# Substitutions in a nanobody against a Holdemanella NFACT domain protein

The target is the NFACT RNA binding domain-containing protein from Holdemanella.

Target sequence: MPKKENKRKKKNNKPNVLHLVFDNCEIYVGKNNIQNNYVTHQVSRKNDLWFHVKDYHGSHVLLKSDDFTETQIRLCAMLAAYYSKGKDSSSVPVDYCLISQIKKVPGSKIGFVTMKSNKTIYIDPDETYLLEIIKNHQVK

Starting nanobody, numbered sequentially along the chain: QVQLQESGGGLVQPGGSLRLSCAASGSSISLYRVGWYRQPPGKQREWVATILKEGNTYYADSVKGRFAISRDNAKNTVYLQMNDLKPEDTAVYYCNAHNNYENSWGQGTQVTVSS

Structure prediction before any mutation:
Amino acid sequence: MPKKENKRKKKNNKPNVLHLVFDNCEIYVGKNNIQNNYVTHQVSRKNDLWFHVKDYHGSHVLLKSDDFTETQIRLCAMLAAYYSKGKDSSSVPVDYCLISQIKKVPGSKIGFVTMKSNKTIYIDPDETYLLEIIKNHQVK
Amino acid sequence: QVQLQESGGGLVQPGGSLRLSCAASGSSISLYRVGWYRQPPGKQREWVATILKEGNTYYADSVKGRFAISRDNAKNTVYLQMNDLKPEDTAVYYCNAHNNYENSWGQGTQVTVSS
């Protein structure tokens, strides 16, 4: 009987999302529909900031901060652009709003939402910068 | 406005341990997300560990399993227990307290790990 078998059975209940700690604030990134749904609907609270590329498929990015600084917003927008079909483009439009402005559409695909009101930031994904941030700030 | 004072740094042999303290005054440390950062000689400041307001802790990969961040609200202090220290842990260690109104740093404490 393997002595550690029971230990592994207890770890498999949550999607393994990209989770960063930057400026002592948590950032979550979903990379598929299951992860996006988890990030947007289970991890989030009403006053968290939510990011997604405009008009095409991409990651949901969640920023858990008390104060939404320009640095935090730009990093989260860059993550959303990088994990999207706009990855290799410049000036990628990224929408963001508070979670309280997010609505789940009845009967739609898992993870699909609309926004009541949002802002848009245009961002250039920088793979070298993002990979360094992830290397140094990713948790678990 | 919170004020932070680090202490507990010093010279230690490889494999040794130190406990750093970040004593807060002027406000309760429980109102802040608190992080430890370090600046190795000739390098930029890097993140080490964070404790959130609700007590969740997070660590950089390079220190995970060796360092432990904790908070004692009664003493208004955050600690960094550093075990199994290595020469690459040599740095000035800084405490940072952050919330919606403030981003405060301590003065730093030197940790030197050398044979």

Nothing here is measured in a lab: every structure and every effect is a computational prediction.

## Candidate 1: V34I

The predicted grip of the V34I variant on the target neither tightens nor loosens. Val34, in the binder's CDR1, only grazes target Asn24, and the slightly larger isoleucine does the same. The starting design remains the reference, the best design so far, on which each candidate is built.

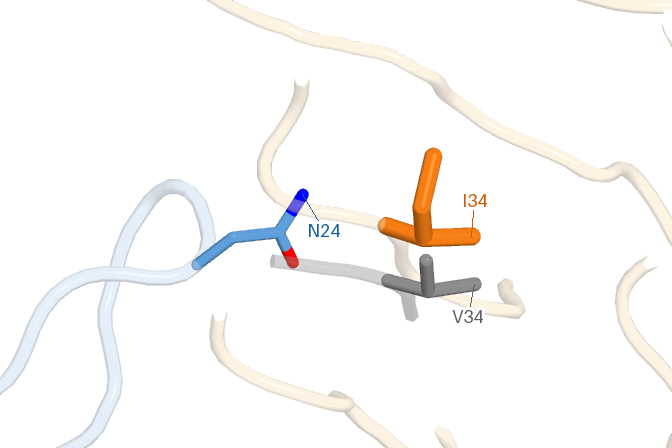
V34I beside target Asn24, with the old side chain in gray, the new one in orange and the target in blue. These views use one predicted model apiece and draw its polar contacts as dashes; the discussion ignores those that don't recur across predictions.

## Candidate 2: Y58D

Modelled binding under Y58D is severely impaired. Tyr58 in CDR2 lies against target His19, Val21, Glu26 and Val139 and hydrogen-bonds to Glu26. The variant has no reliable placement, but aspartate is probably too short to cover this patch, and it would bring a negative charge toward Glu26. Tyr58 stays.

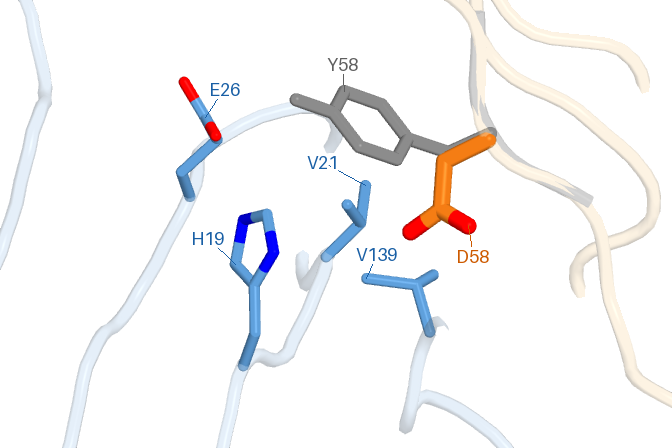
Y58D overlaid on the reference pose, with target His19, Val21, Glu26 and Val139.

## Candidate 3: R33L

The R33L variant's predicted affinity is far lower than the reference's. Arg33 in CDR1 rests on target Asn24 and Cys25, hydrogen-bonds to the Asn24 backbone and forms a salt bridge with Asp66. A leucine side chain can make neither polar interaction, which may be why no convincing complex emerges. Arg33 is retained.

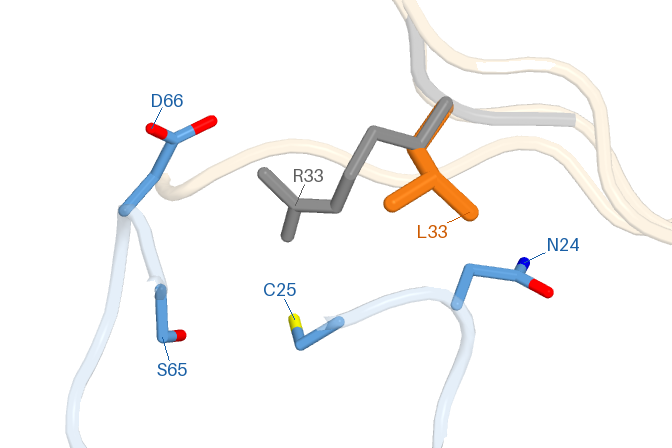
R33L overlaid on the reference pose, with target Asn24, Cys25, Ser65 and Asp66.

## Candidate 4: Y58F and H98A

Together, Y58F and H98A leave the binder's computed hold much looser. Phenylalanine lacks the hydroxyl that binder Tyr58 offers to target Glu26, while alanine removes a CDR3 histidine that brushes target Asp23, Asn24, Cys25 and Gln72. The pose is uncertain, and this candidate cannot separate the two effects. Both substitutions are dropped.

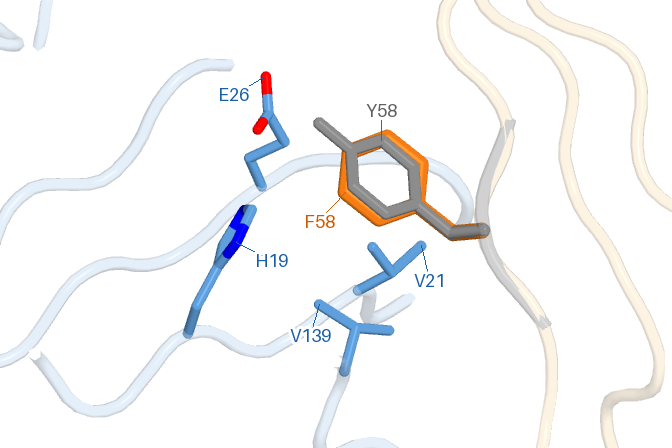
Y58F overlaid on the reference pose, with target His19, Val21, Glu26 and Val139.

## Candidate 5: K53I

Introducing K53I is predicted to raise binding greatly. Lys53 in CDR2 forms a salt bridge with target Asp66, whereas isoleucine makes no lasting contact, so the local contacts do not explain the gain. One possibility is that the lysine competes with binder Arg33 for the same acidic loop, and removing it lets the interface settle better. The K53I variant becomes the reference.

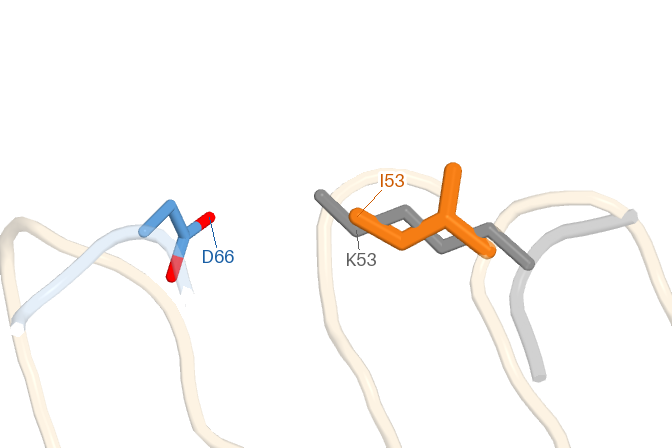
K53I with target Asp66.

## Candidate 6: T50S

The modelled grip of the T50S variant loosens sharply. Thr50 in CDR2 touches target Val21 and Asn24 and hydrogen-bonds to the latter. Serine keeps the Asn24 interactions but loses Val21, suggesting that threonine's methyl group matters.

Elsewhere, binder Arg33 loses a salt bridge to target Asp67, and binder His98 loses a hydrogen bond to the target's Asp23 backbone. A new bond from binder Asn100 to the Asp67 backbone apparently does not compensate. Thr50 stays.

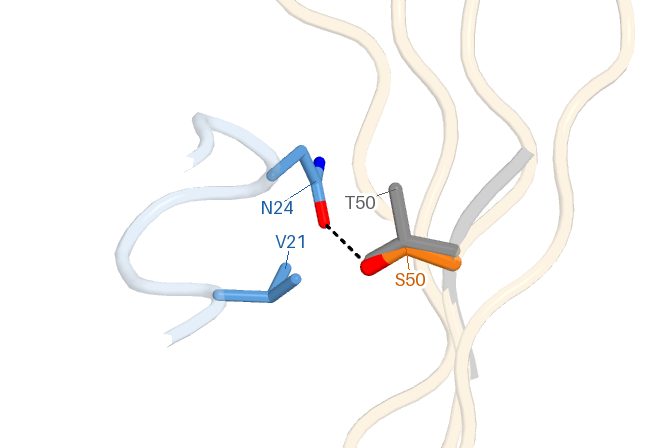
T50S with target Val21 and Asn24.

## Candidate 7: Y58K

Predicted binding under Y58K is heavily impaired, and the binder finds no dependable position. Lysine could in principle pair with target Glu26, but a flexible chain is probably a poor replacement for a ring that also covers target His19, Val21 and Val139. The reference is unchanged.

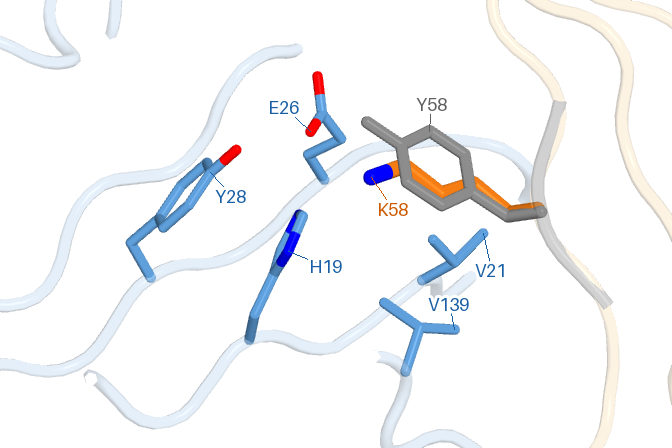
Y58K overlaid on the reference pose, with target His19, Val21, Glu26, Tyr28 and Val139.

## Candidate 8: G35R

Compared with the reference, the G35R variant has a far lower computed affinity. Gly35 in CDR1 sits just within reach of target Asn24. The variant's placement is unresolved, but arginine plausibly crowds the space that Asn24 occupies, however well its charge might suit nearby target Asp23. Gly35 is kept.

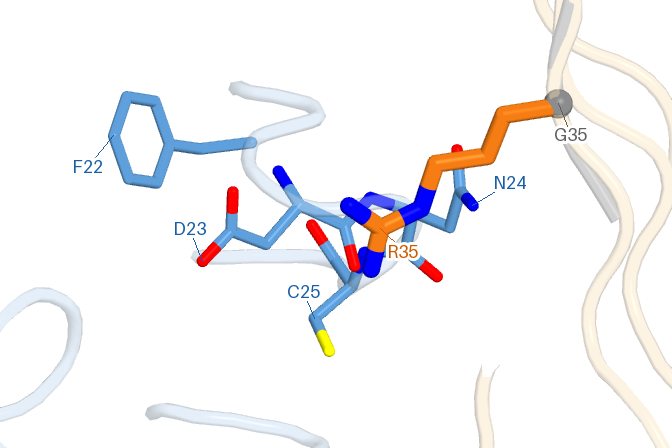
G35R overlaid on the reference pose, with target Phe22, Asp23, Asn24 and Cys25.

## Candidate 9: Y58R

Y58R leaves the predicted hold much looser, with no well-defined complex. Arginine has a flat end group and a charge complementary to target Glu26, yet it seemingly cannot reproduce tyrosine's fit over target His19, Val21 and Val139. Neither charge has served at this position, and Tyr58 remains.

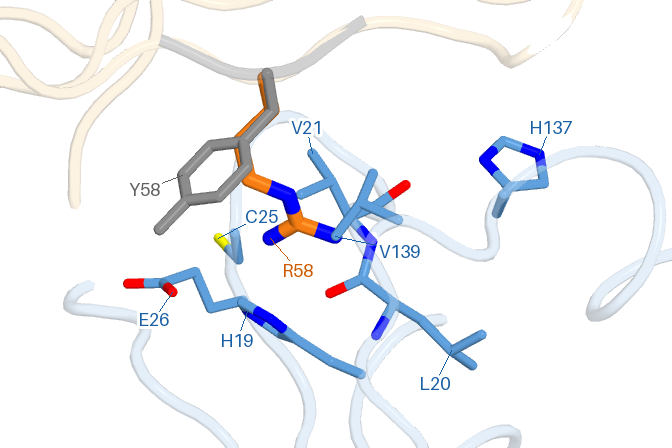
Y58R overlaid on the reference pose, with target residues including His19, Val21, Glu26, His137 and Val139.

## Candidate 10: V34P and T50N

Introducing V34P with T50N is expected to lower binding steeply, and the variant cannot be placed with confidence. Proline removes a backbone hydrogen-bond donor and may distort the strand beside binder Arg33. Asparagine lacks the methyl group with which binder Thr50 probably meets target Val21. Either or both could be responsible, and neither is carried forward.

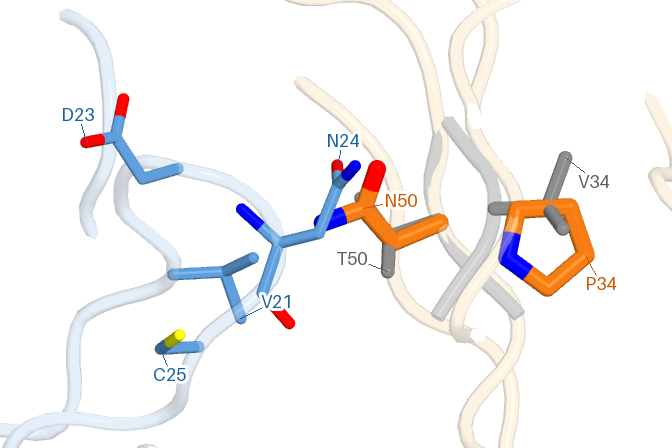
V34P and T50N overlaid on the reference pose, with target Val21, Asp23, Asn24 and Cys25.

## Candidate 11: H98K

The predicted grip of the H98K variant tightens. In the reference, His98 of CDR3 lies against target Asp23 and Asp67, hydrogen-bonding to Asp67 and to the backbone of Asp23. Lysine stays against Asp23 and forms salt bridges with both. A full positive charge likely suits these acidic loops better than a mostly neutral histidine.

Binder Arg33 also gains a hydrogen bond to the target's Asp23 backbone, and another from its own backbone to target Asn24. The reference now carries K53I and H98K.

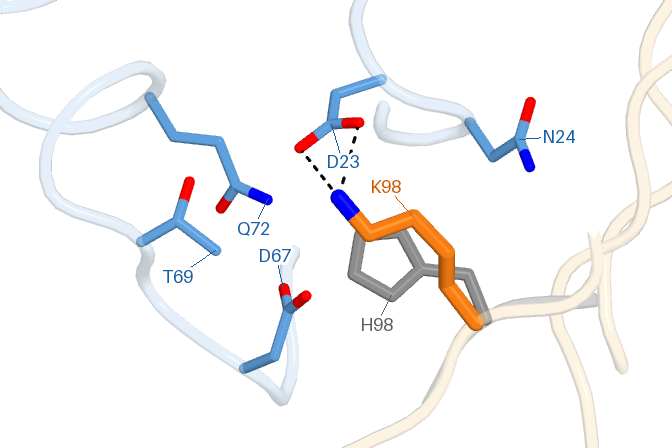
H98K with target Asp23, Asn24, Asp67, Thr69 and Gln72.

## Candidate 12: T50S

On the new reference, modelled binding under T50S is again badly impaired. This time no trustworthy pose forms. The salt bridges of binder Lys98 apparently cannot make up for trimming the threonine that touches target Val21 and Asn24, so Thr50 stays.

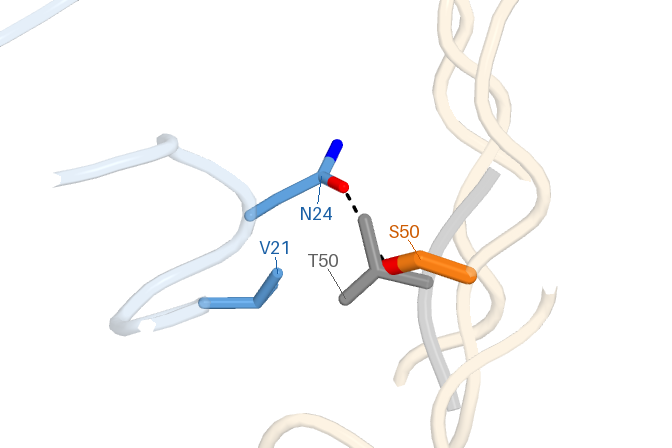
T50S beside target Val21 and Asn24.

## Candidate 13: Y58F

The Y58F variant's expected affinity is far lower than the reference's. The ring still meets target Val21 and Val139 and now reaches His137, but it loses contact with His19 and Glu26, including the hydrogen bond. Since only the hydroxyl has been removed, that group probably anchors the ring to Glu26. The substitution is discarded.

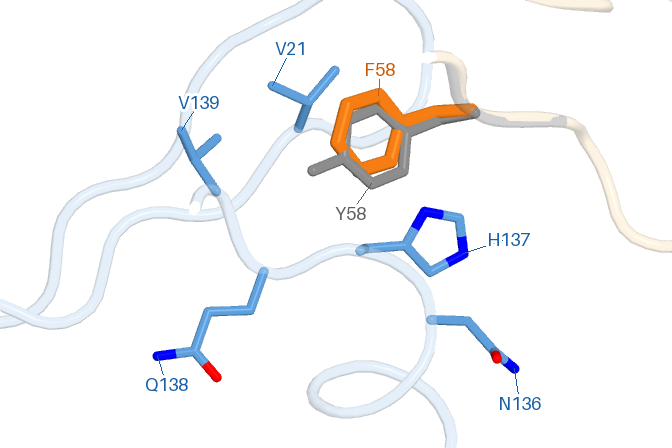
Y58F with the reference binder overlaid on the variant's pose, showing target Val21, Asn136, His137, Gln138 and Val139.

## Candidate 14: L52N

L52N leaves the computed hold far looser. Leu52 in CDR2 leans on target Glu26, the partner of binder Tyr58. No reliable complex is available for the variant, but polar asparagine may be a poor match for the carbon portion of that glutamate. Leu52 is retained.

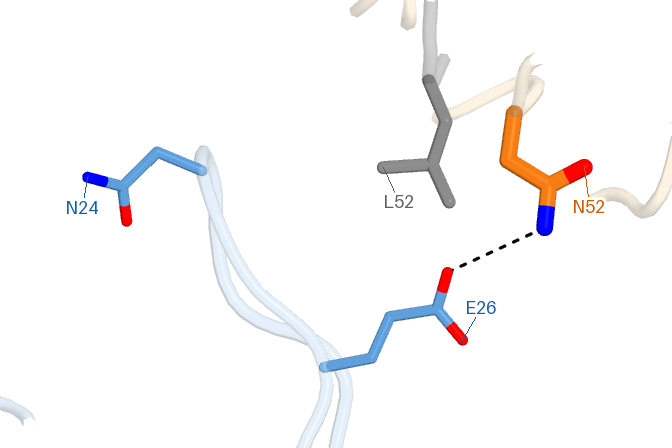
L52N with target Asn24 and Glu26.

## Candidate 15: K98R and N99G

Introducing K98R with N99G is predicted to raise binding. In CDR3, Arg98 keeps the packing and salt bridge with target Asp23 but gives up the bridge to Asp67. Binder Asn99 skims target Asp66 and Asp67, and glycine skims only Asp66.

Further along the loop, binder Tyr101 comes to rest on target Asp67, while binder Asn100 stops packing against target Asp66. Glycine's flexibility may let CDR3 reseat, or arginine may fit Asp23 better, so the credit belongs to the pair. Both enter the reference.

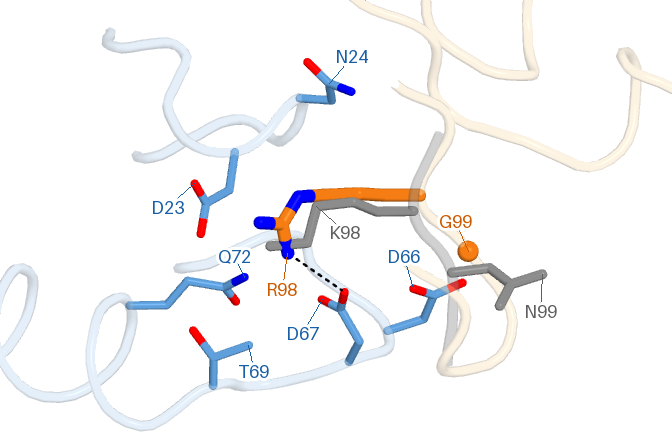
K98R and N99G with target Asp23, Asn24, Asp66, Asp67, Thr69 and Gln72.

## Candidate 16: R33Y and Y58F

With R33Y and Y58F, the modelled grip loosens drastically and the pose becomes uncertain. In the reference, binder Arg33 forms salt bridges with target Asp66 and Asp67 and bonds to the backbones of Asp23 and Asn24, a network that uncharged tyrosine is unlikely to replace. However, Y58F alone is already very costly in candidate 13, so the share due to R33Y is unknown. Neither is kept.

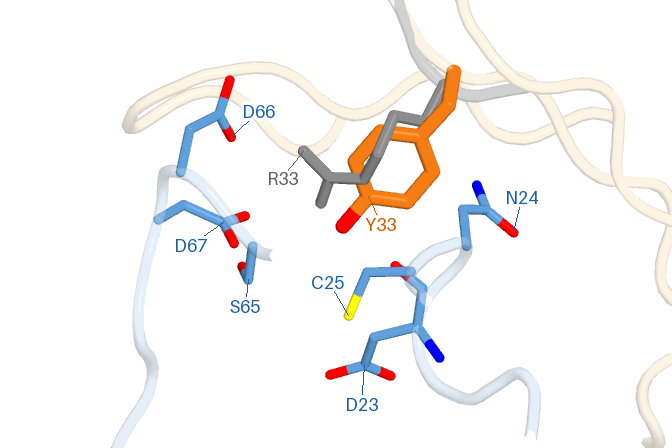
R33Y overlaid on the reference pose, with target Asp23, Asn24, Cys25, Ser65, Asp66 and Asp67.

## Candidate 17: E54G

Predicted binding under E54G is strongly impaired, with no dependable pose. Glu54 in CDR2 sits close to the like-charged target Glu26, so removing it should relieve repulsion, and the contacts do not explain the loss. A glycine beside binder Gly55 may make the loop too flexible. Glu54 stays.

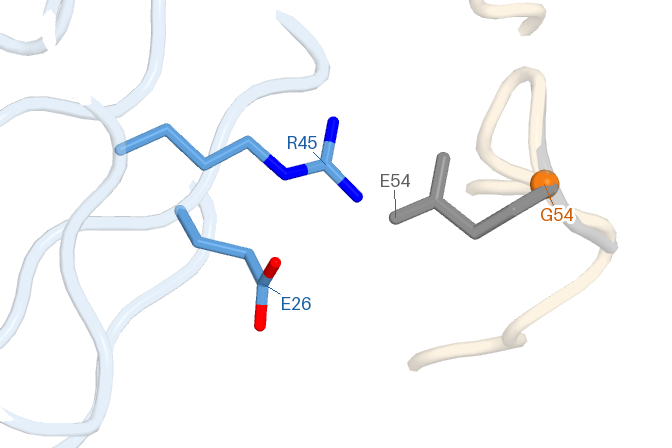
E54G overlaid on the reference pose, with target Glu26 and Arg45.

## The resulting design

The best design is candidate 15, which differs from the start by K53I, H98R and N99G and is predicted to bind far better.

Final sequence: QVQLQESGGGLVQPGGSLRLSCAASGSSISLYRVGWYRQPPGKQREWVATILIEGNTYYADSVKGRFAISRDNAKNTVYLQMNDLKPEDTAVYYCNARGNYENSWGQGTQVTVSS

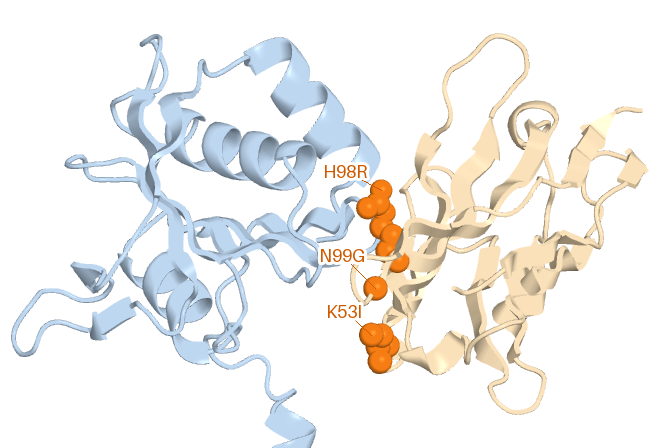
The whole final complex, with the target in pale blue, the binder in pale orange and the side chains changed by K53I, H98R and N99G as orange spheres.

## What this target wants from a binder

The predictions favor a binder that surrounds target Asn24 with hydrogen bonds, supplied here by Arg33, Tyr37, Thr50 and Asn96. They also favor well-placed positive charge toward the acidic loops: binder Arg33 for target Asp66 and Asp67, and lysine or arginine at binder position 98 for target Asp23, with arginine tested only alongside Gly99. Placement matters, since isoleucine does far better than a salt-bridging lysine at binder position 53.

Around target Val21 and Glu26, the predictions favor packing combined with specific hydrogen bonds. Binder Tyr58 appears to need both its ring and its hydroxyl, Thr50 its methyl group, and Leu52 its nonpolar side chain. The binder's framework Trp47 covers target Val21, His137 and Val139, though no candidate tests it.

For predicted binding, the binder changes to avoid are charged residues or phenylalanine at 58, leucine at 33, arginine at 35, serine at 50, asparagine at 52 and glycine at 54.